A proline on a loop of the target, a SnoaL-like domain-containing protein, offers its rigid, nonpolar ring to a 65-residue helical minibinder. Nothing here is measured: the structures are predictions, and every outcome comes from comparing how the modelled interfaces score.

Target: MHETIARLRDAVNAHNVDAMVELIAPEYRSEQPAHPNRGFGGKDQVRKNWSTLFAGVPDLRVDVRAYLDDGTTSCSEWEFLGHHADGSDFNERGVVIFGLRDDGLITWGRLYMEIVEQGGADIDETMRQTARVPD

Starting binder: SEEETRKGAREFYESYKKVGAEVTEQSTKNYAYFIQNLNGLSDEEGKKADKRLLELVEELEKEDQ

Computed backbone of the complex, before any changes:
């Protein structure tokens, strides 16, 4: 695992927003291609996003697995676990792709994170709904 | 206001205790920054609020012995 990604994981698990922002390049751009309105740039928005998330999910922890990189681009599976302040479950899983600068700072992110559904539609129902075909 | 700040400190502290989350200097600073942005405080106003929130959380921790 690239040192920057390991430090990012550890900073998230420590809820250390300052340490997270230190890993982010000033020119950072984030995209969520499945949610195009969520794009943003810069370190200040990273700090705002994570301060908000830690405030809302006080026991947030992350796990990083299925890690691959070529030294300039990393791809890994992330799982977010915790509870909202009201005690309801917070669980997200997905893939995060980061661009890494030669000095190890993160210059771009592409995130494919989804809320884990408990008791949602099975695959047959999902395919009918997605294709808009009758039962 | 000081009264709103005290209320916010208690709400933050109690919400963390409810889910078994650790209240630390770092988690207190994270919450303070979230509140600064939610309320549209300037950076100068935010720094003063940060200091006061840390003090109030420390008081709450001592009371909770």

That proline is Pro58, and the binder's Tyr16 and Val19, on helix 1, and Ala21, in the following loop, lie against it. Binder helix 2 meets the target's His15 and Asn16 and its helical stretch from Arg47 to Ala55. Each candidate is made from, and compared with, the best design so far, called the parent sequence. All mutations are in the binder.

What happens with Tyr16Phe/Phe34Asp, on helices 1 and 2?

Result: The candidate is predicted to bind worse and is dropped. Binder Tyr16 touches target Pro58 and hydrogen-bonds to the backbone of target Phe54, while binder Phe34 covers target Ser51, Thr52 and Ala55. The mutant cannot be placed reliably. A carboxylate probably suits that uncharged patch poorly, though either mutation could be responsible.

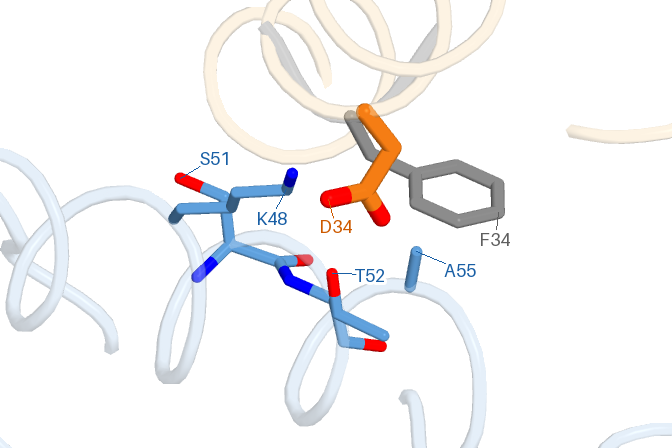
Phe34Asp is overlaid on the parent's pose, with the old side chain gray, the new one orange, and target Lys48, Ser51, Thr52 and Ala55 blue. In every panel, a dashed line is a polar contact in that particular model; the text counts only contacts that most of the models share.

How does Val19Gln, on helix 1, fare?

Result: It underperforms in silico. The parent's valine rests against target Pro58 and Asp59, and with glutamine no dependable binding arrangement emerges. A longer, polar side chain is plausibly a poorer partner for the proline ring.

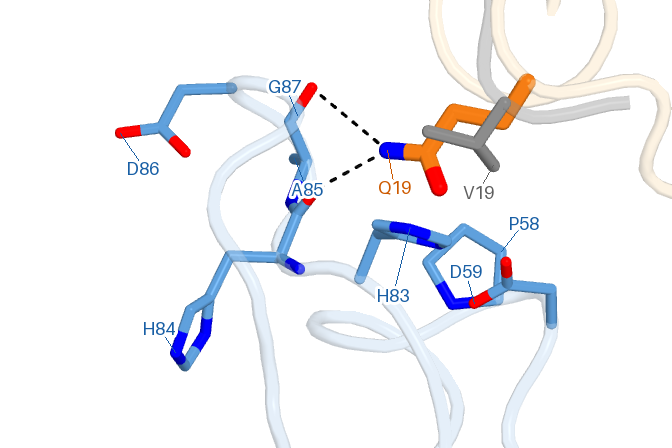
Val19Gln is shown with target Pro58, Asp59 and His83 through Gly87.

What does Tyr16Asn/Asn37Phe do?

Result: The pair comes out behind in the prediction. It removes the binder's ring beside target Pro58 and puts a bulky hydrophobe on helix 2, where Asn37 meets target Lys48. Either could be costly, and the modelled complex is too uncertain to tell which.

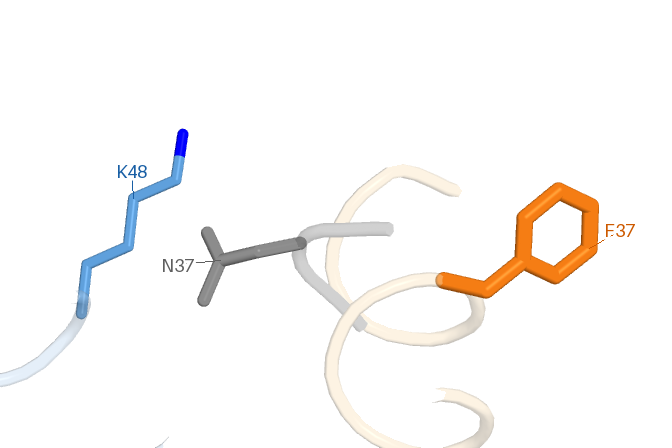
Asn37Phe is superimposed on the parent's pose beside target Lys48.

How does Lys18Met/Tyr31Val compare with the parent sequence?

Result: It is inferior by the score. On binder helix 1, Lys18 only grazes target Ala85 and Asp86, as Tyr31 on helix 2 does target Ala55. Such light contacts do not explain why the mutant lacks a convincing position on the target.

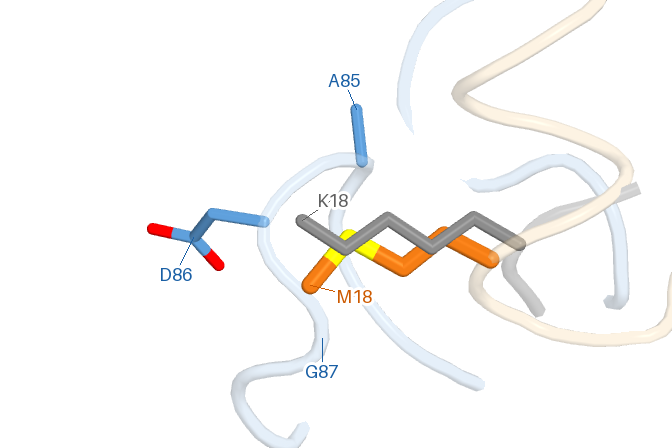
Lys18Met appears near target Ala85, Asp86 and Gly87.

What follows from Tyr33Leu, on helix 2?

Result: Predicted binding is about the same, and the parent sequence stays. Tyrosine spans target Arg47, Lys48 and Ser51, whereas leucine reaches only Ser51. Binder Val19 also loses target Asp59, but binder Gln26 gains packing and a backbone hydrogen bond at target His15, and binder Asn30 meets target Phe54. These gains may offset the losses.

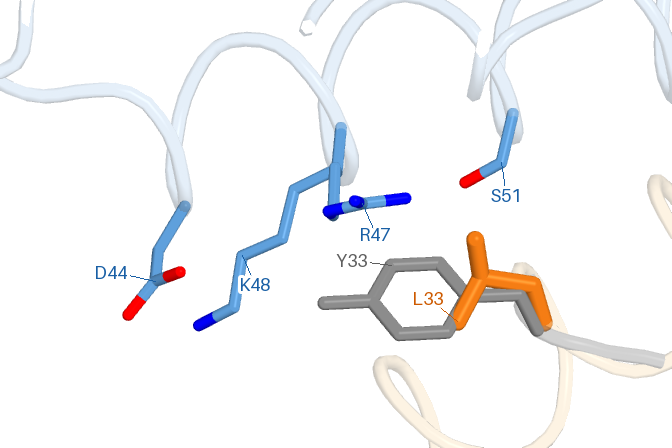
Tyr33Leu is drawn with target Asp44, Arg47, Lys48 and Ser51.

What is the effect of the charge reversal Lys18Glu?

Result: The candidate is roughly level in the prediction and is not kept. Glutamate just brushes target Ala85, and binder Asn30 again picks up target Phe54. In this parent sequence, the lysine seems too loosely engaged for its charge to matter much.

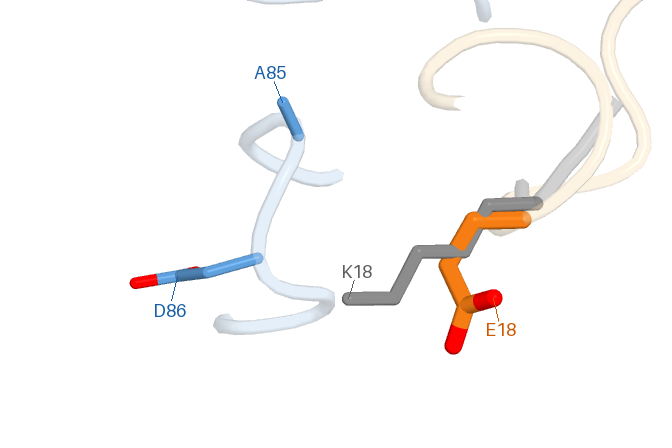
Lys18Glu is shown beside target Ala85 and Asp86.

How does the design respond to Phe34Arg?

Result: It is predicted to bind worse. Phenylalanine lays a flat, nonpolar face over target Ser51, Thr52 and Ala55, while the arginine variant finds no well-defined placement. These small side chains probably form a shallow surface that suits a ring better than a flexible, charged group.

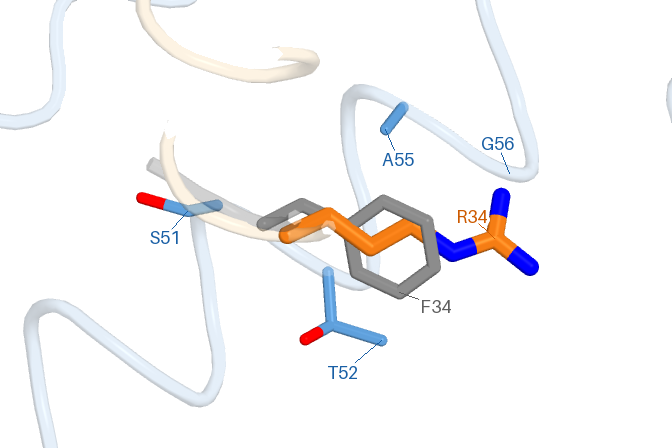
Phe34Arg appears with target Ser51, Thr52, Ala55 and Gly56.

Where does Thr28Ile, on helix 2, leave the design?

Result: It comes out ahead in the prediction and becomes the parent sequence. Neither side chain has a lasting contact with the target. Elsewhere, binder Ser15, Lys18 and Gln26 settle against target Ala85, Asp86 and His15, respectively, while binder Tyr16 loses its hydrogen bond to target Phe54. Isoleucine is more hydrophobic and more comfortable in a helix than threonine, so it may act through the binder's own fold.

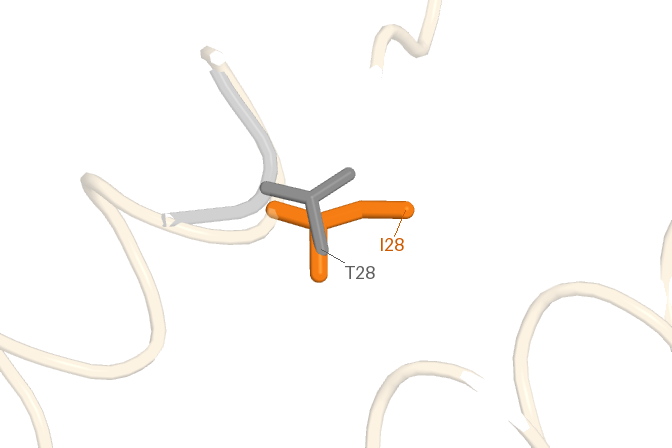
Thr28Ile is shown with no target residue near enough to draw.

What comes of Lys29His/Asn30Ile, neighbours on helix 2?

Result: The candidate falls far behind in the prediction. In the parent sequence, Lys29 forms a salt bridge with target Asp18, and Asn30 hydrogen-bonds to the backbone of target His15 while touching target Phe54. The mutant has no trustworthy bound structure. Histidine is mostly uncharged and isoleucine's side chain cannot hydrogen-bond, so both polar links are probably lost, at costs that cannot be separated here.

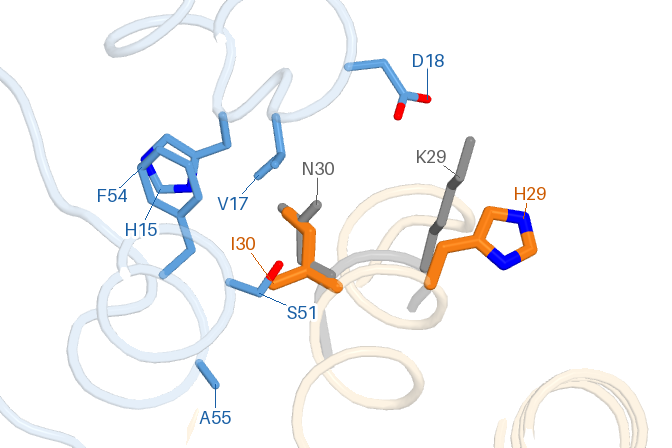
Lys29His/Asn30Ile is overlaid on the parent's pose among target His15, Val17, Asp18, Ser51, Phe54 and Ala55.

How does Tyr16Met/Phe34Leu perform?

Result: It underperforms in silico. The binder gives up its rings at target Pro58 and at the target's Ser51, Thr52 and Ala55 patch, and its placement becomes uncertain. Both replacements are hydrophobic, suggesting that shape also matters at one position or both.

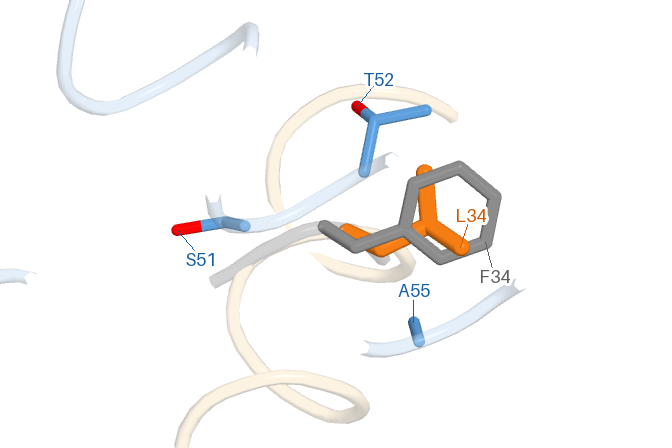
Phe34Leu is drawn against target Ser51, Thr52 and Ala55.

What does Val19Leu/Tyr33Lys change?

Result: Predicted binding is worse. Binder Val19 now nestles among target Pro58, Asp59 and His83, and binder Tyr33 lies along target Arg47, Lys48 and Ser51. Leucine might crowd the first site, or lysine might be repelled by the second. With no reliable model of the mutant complex, both remain guesses.

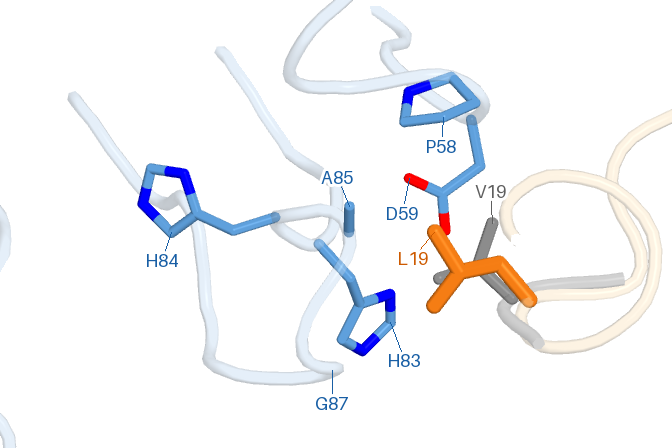
Val19Leu appears with target Pro58, Asp59, His83, His84, Ala85 and Gly87.

How does Val19Gln fare now that Ile28 is present?

Result: It is again inferior by the score. Valine's fit against target Pro58, Asp59 and His83 gives way to a poorly defined complex. The same outcome in two backgrounds supports a preference for a compact, nonpolar side chain here.

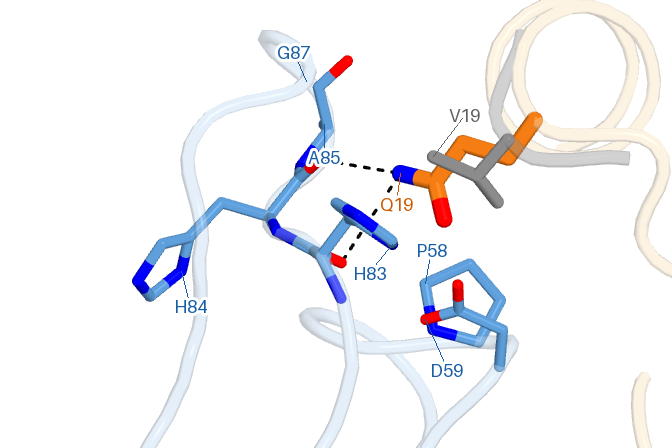
Val19Gln is shown among target Pro58, Asp59, His83, His84, Ala85 and Gly87.

What is the effect of Lys29Ile/Asn30Asp?

Result: The pair is predicted to bind far worse, and its position on the target is unresolved. Isoleucine cannot keep binder Lys29's salt bridge to target Asp18. Aspartate resembles binder Asn30 in shape but lacks its hydrogen-bond donor, so the link to the backbone of target His15 probably goes too. The new negative charge may also repel target Asp18.

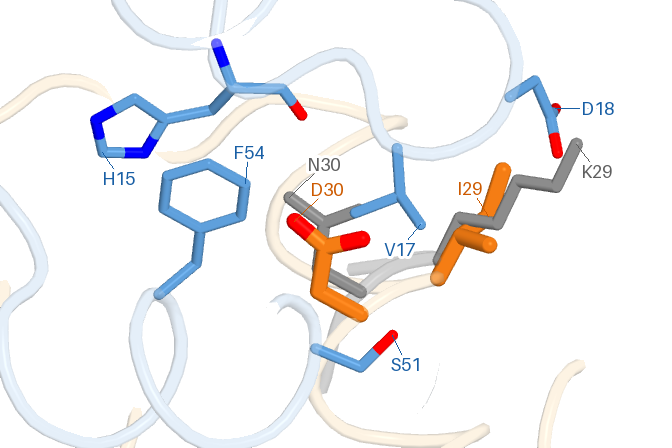
Lys29Ile/Asn30Asp is superimposed on the parent's pose with target His15, Val17, Asp18, Ser51 and Phe54.

What happens with Val23Ile, in the loop between helices 1 and 2?

Result: The candidate outperforms the parent sequence in silico and replaces it. Neither valine nor isoleucine consistently touches the target, so the contacts leave this gain unexplained.

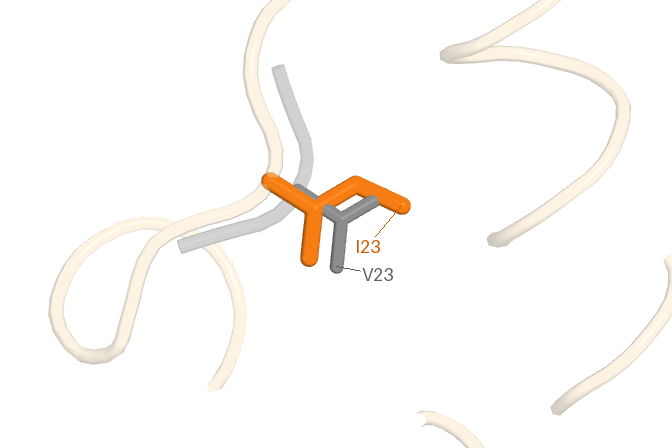
Val23Ile appears without target residues, none being close enough to draw.

How does Glu4Lys/Tyr16His, both on helix 1, compare?

Result: It is superior by the score, and both mutations are carried forward. Binder position 4 has no persistent target contact before or after, and His16 leans on target Pro58 as the tyrosine did. A smaller ring appears to be sufficient there, but the contacts do not reveal which mutation helps or why.

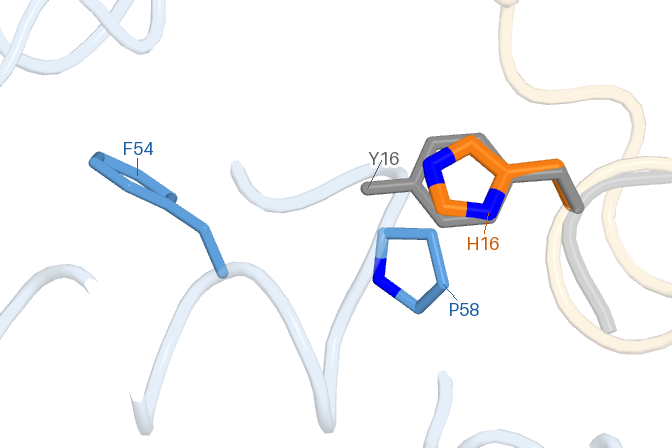
Tyr16His is drawn with target Phe54 and Pro58.

What follows from Lys18Thr/Tyr31Phe?

Result: The candidate comes out behind in the prediction. In this parent sequence, Lys18 lies against target Asp86 and hydrogen-bonds to its backbone, whereas the shorter threonine only skims target Ala85, Asp86 and Gly87. Either ring at binder position 31 rests on target Ala55. The lost hydrogen bond is a plausible cause, although removing the tyrosine hydroxyl could also contribute.

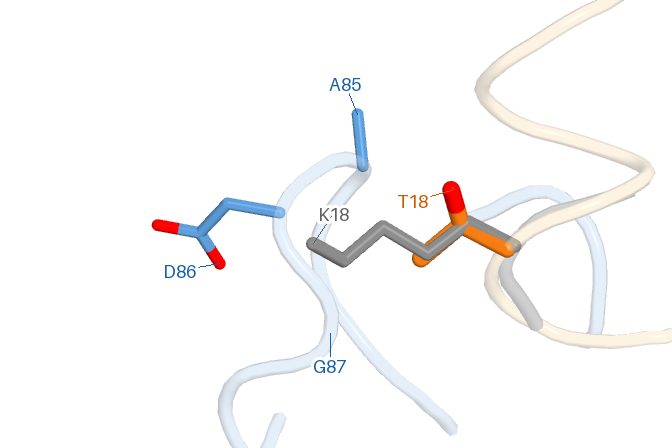
Lys18Thr is shown beside target Ala85, Asp86 and Gly87.

What does Asn37Asp/Asp50Phe, on helices 2 and 3, do?

Result: It is predicted to bind far better and becomes the parent sequence. Binder Asp37 keeps asparagine's packing against target Lys48 and adds a salt bridge to it, while binder position 50 has no regular target partner in either form. Binder Gln26 and Tyr33 gain hydrogen bonds to target Asp18 and give up packing on target His15 and Lys48, respectively, and binder Asn30 reaches target Val17. The new charge pair is an appealing explanation, but Phe50 might help through the binder's fold, and neither mutation is tested alone.

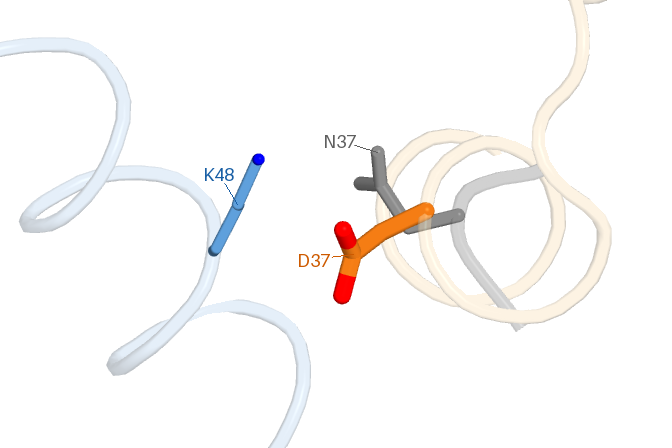
Asn37Asp appears next to target Lys48.

How does Lys29Leu perform?

Result: It roughly ties in silico, and the parent sequence is retained. Leucine makes only glancing contact with target Asp18, which loses both its salt bridge and its hydrogen bond from binder Gln26. Those links seem dispensable here. This points to Asn30 as the likelier source of the large losses when positions 29 and 30 change together, though those candidates come from a different parent.

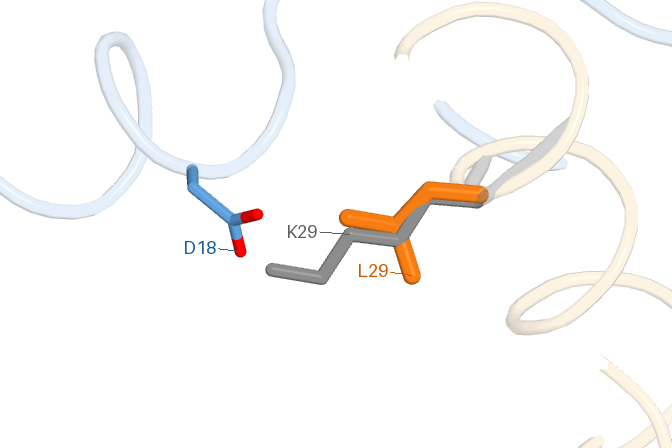
Lys29Leu is drawn with target Asp18.

The best design overall carries Glu4Lys/Tyr16His/Val23Ile/Thr28Ile/Asn37Asp/Asp50Phe. It is predicted to bind far better than the starting binder, and its interface is modelled with confidence.

Final binder: SEEKTRKGAREFYESHKKVGAEITEQSIKNYAYFIQDLNGLSDEEGKKAFKRLLELVEELEKEDQ

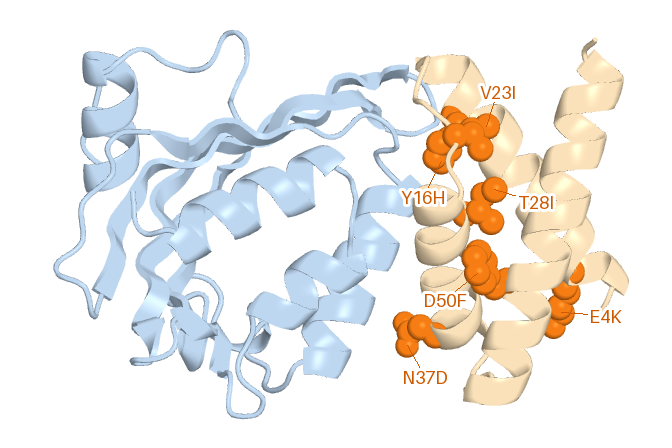
The whole final complex is shown with the target pale blue, the binder pale orange, and the side chains that differ from the start as orange spheres.

Around target Pro58, the predictions favor a binder with a ring at position 16, histidine or tyrosine, and a compact valine at 19, with Ala21 alongside. Binder Lys18 reaches the backbone of target Asp86, although glutamate does about as well in the starting design.

Along binder helix 2, they favor asparagine at 30 for the backbone of target His15, phenylalanine at 34 over target Ser51, Thr52 and Ala55, and aspartate at 37 facing target Lys48. Binder Tyr31 covers target Ala55, and binder Gln26, Lys29 and Tyr33 gather around target Asp18, though leucine is tolerated at either 29 or 33. Isoleucines at 23 and 28 each help without steady contact with the target.

The clearest things to avoid are glutamine at 19 and arginine at 34. Paired mutations also argue, less directly, against replacing Asn30, shortening Lys18 to threonine, enlarging Val19 or giving up the ring at 34.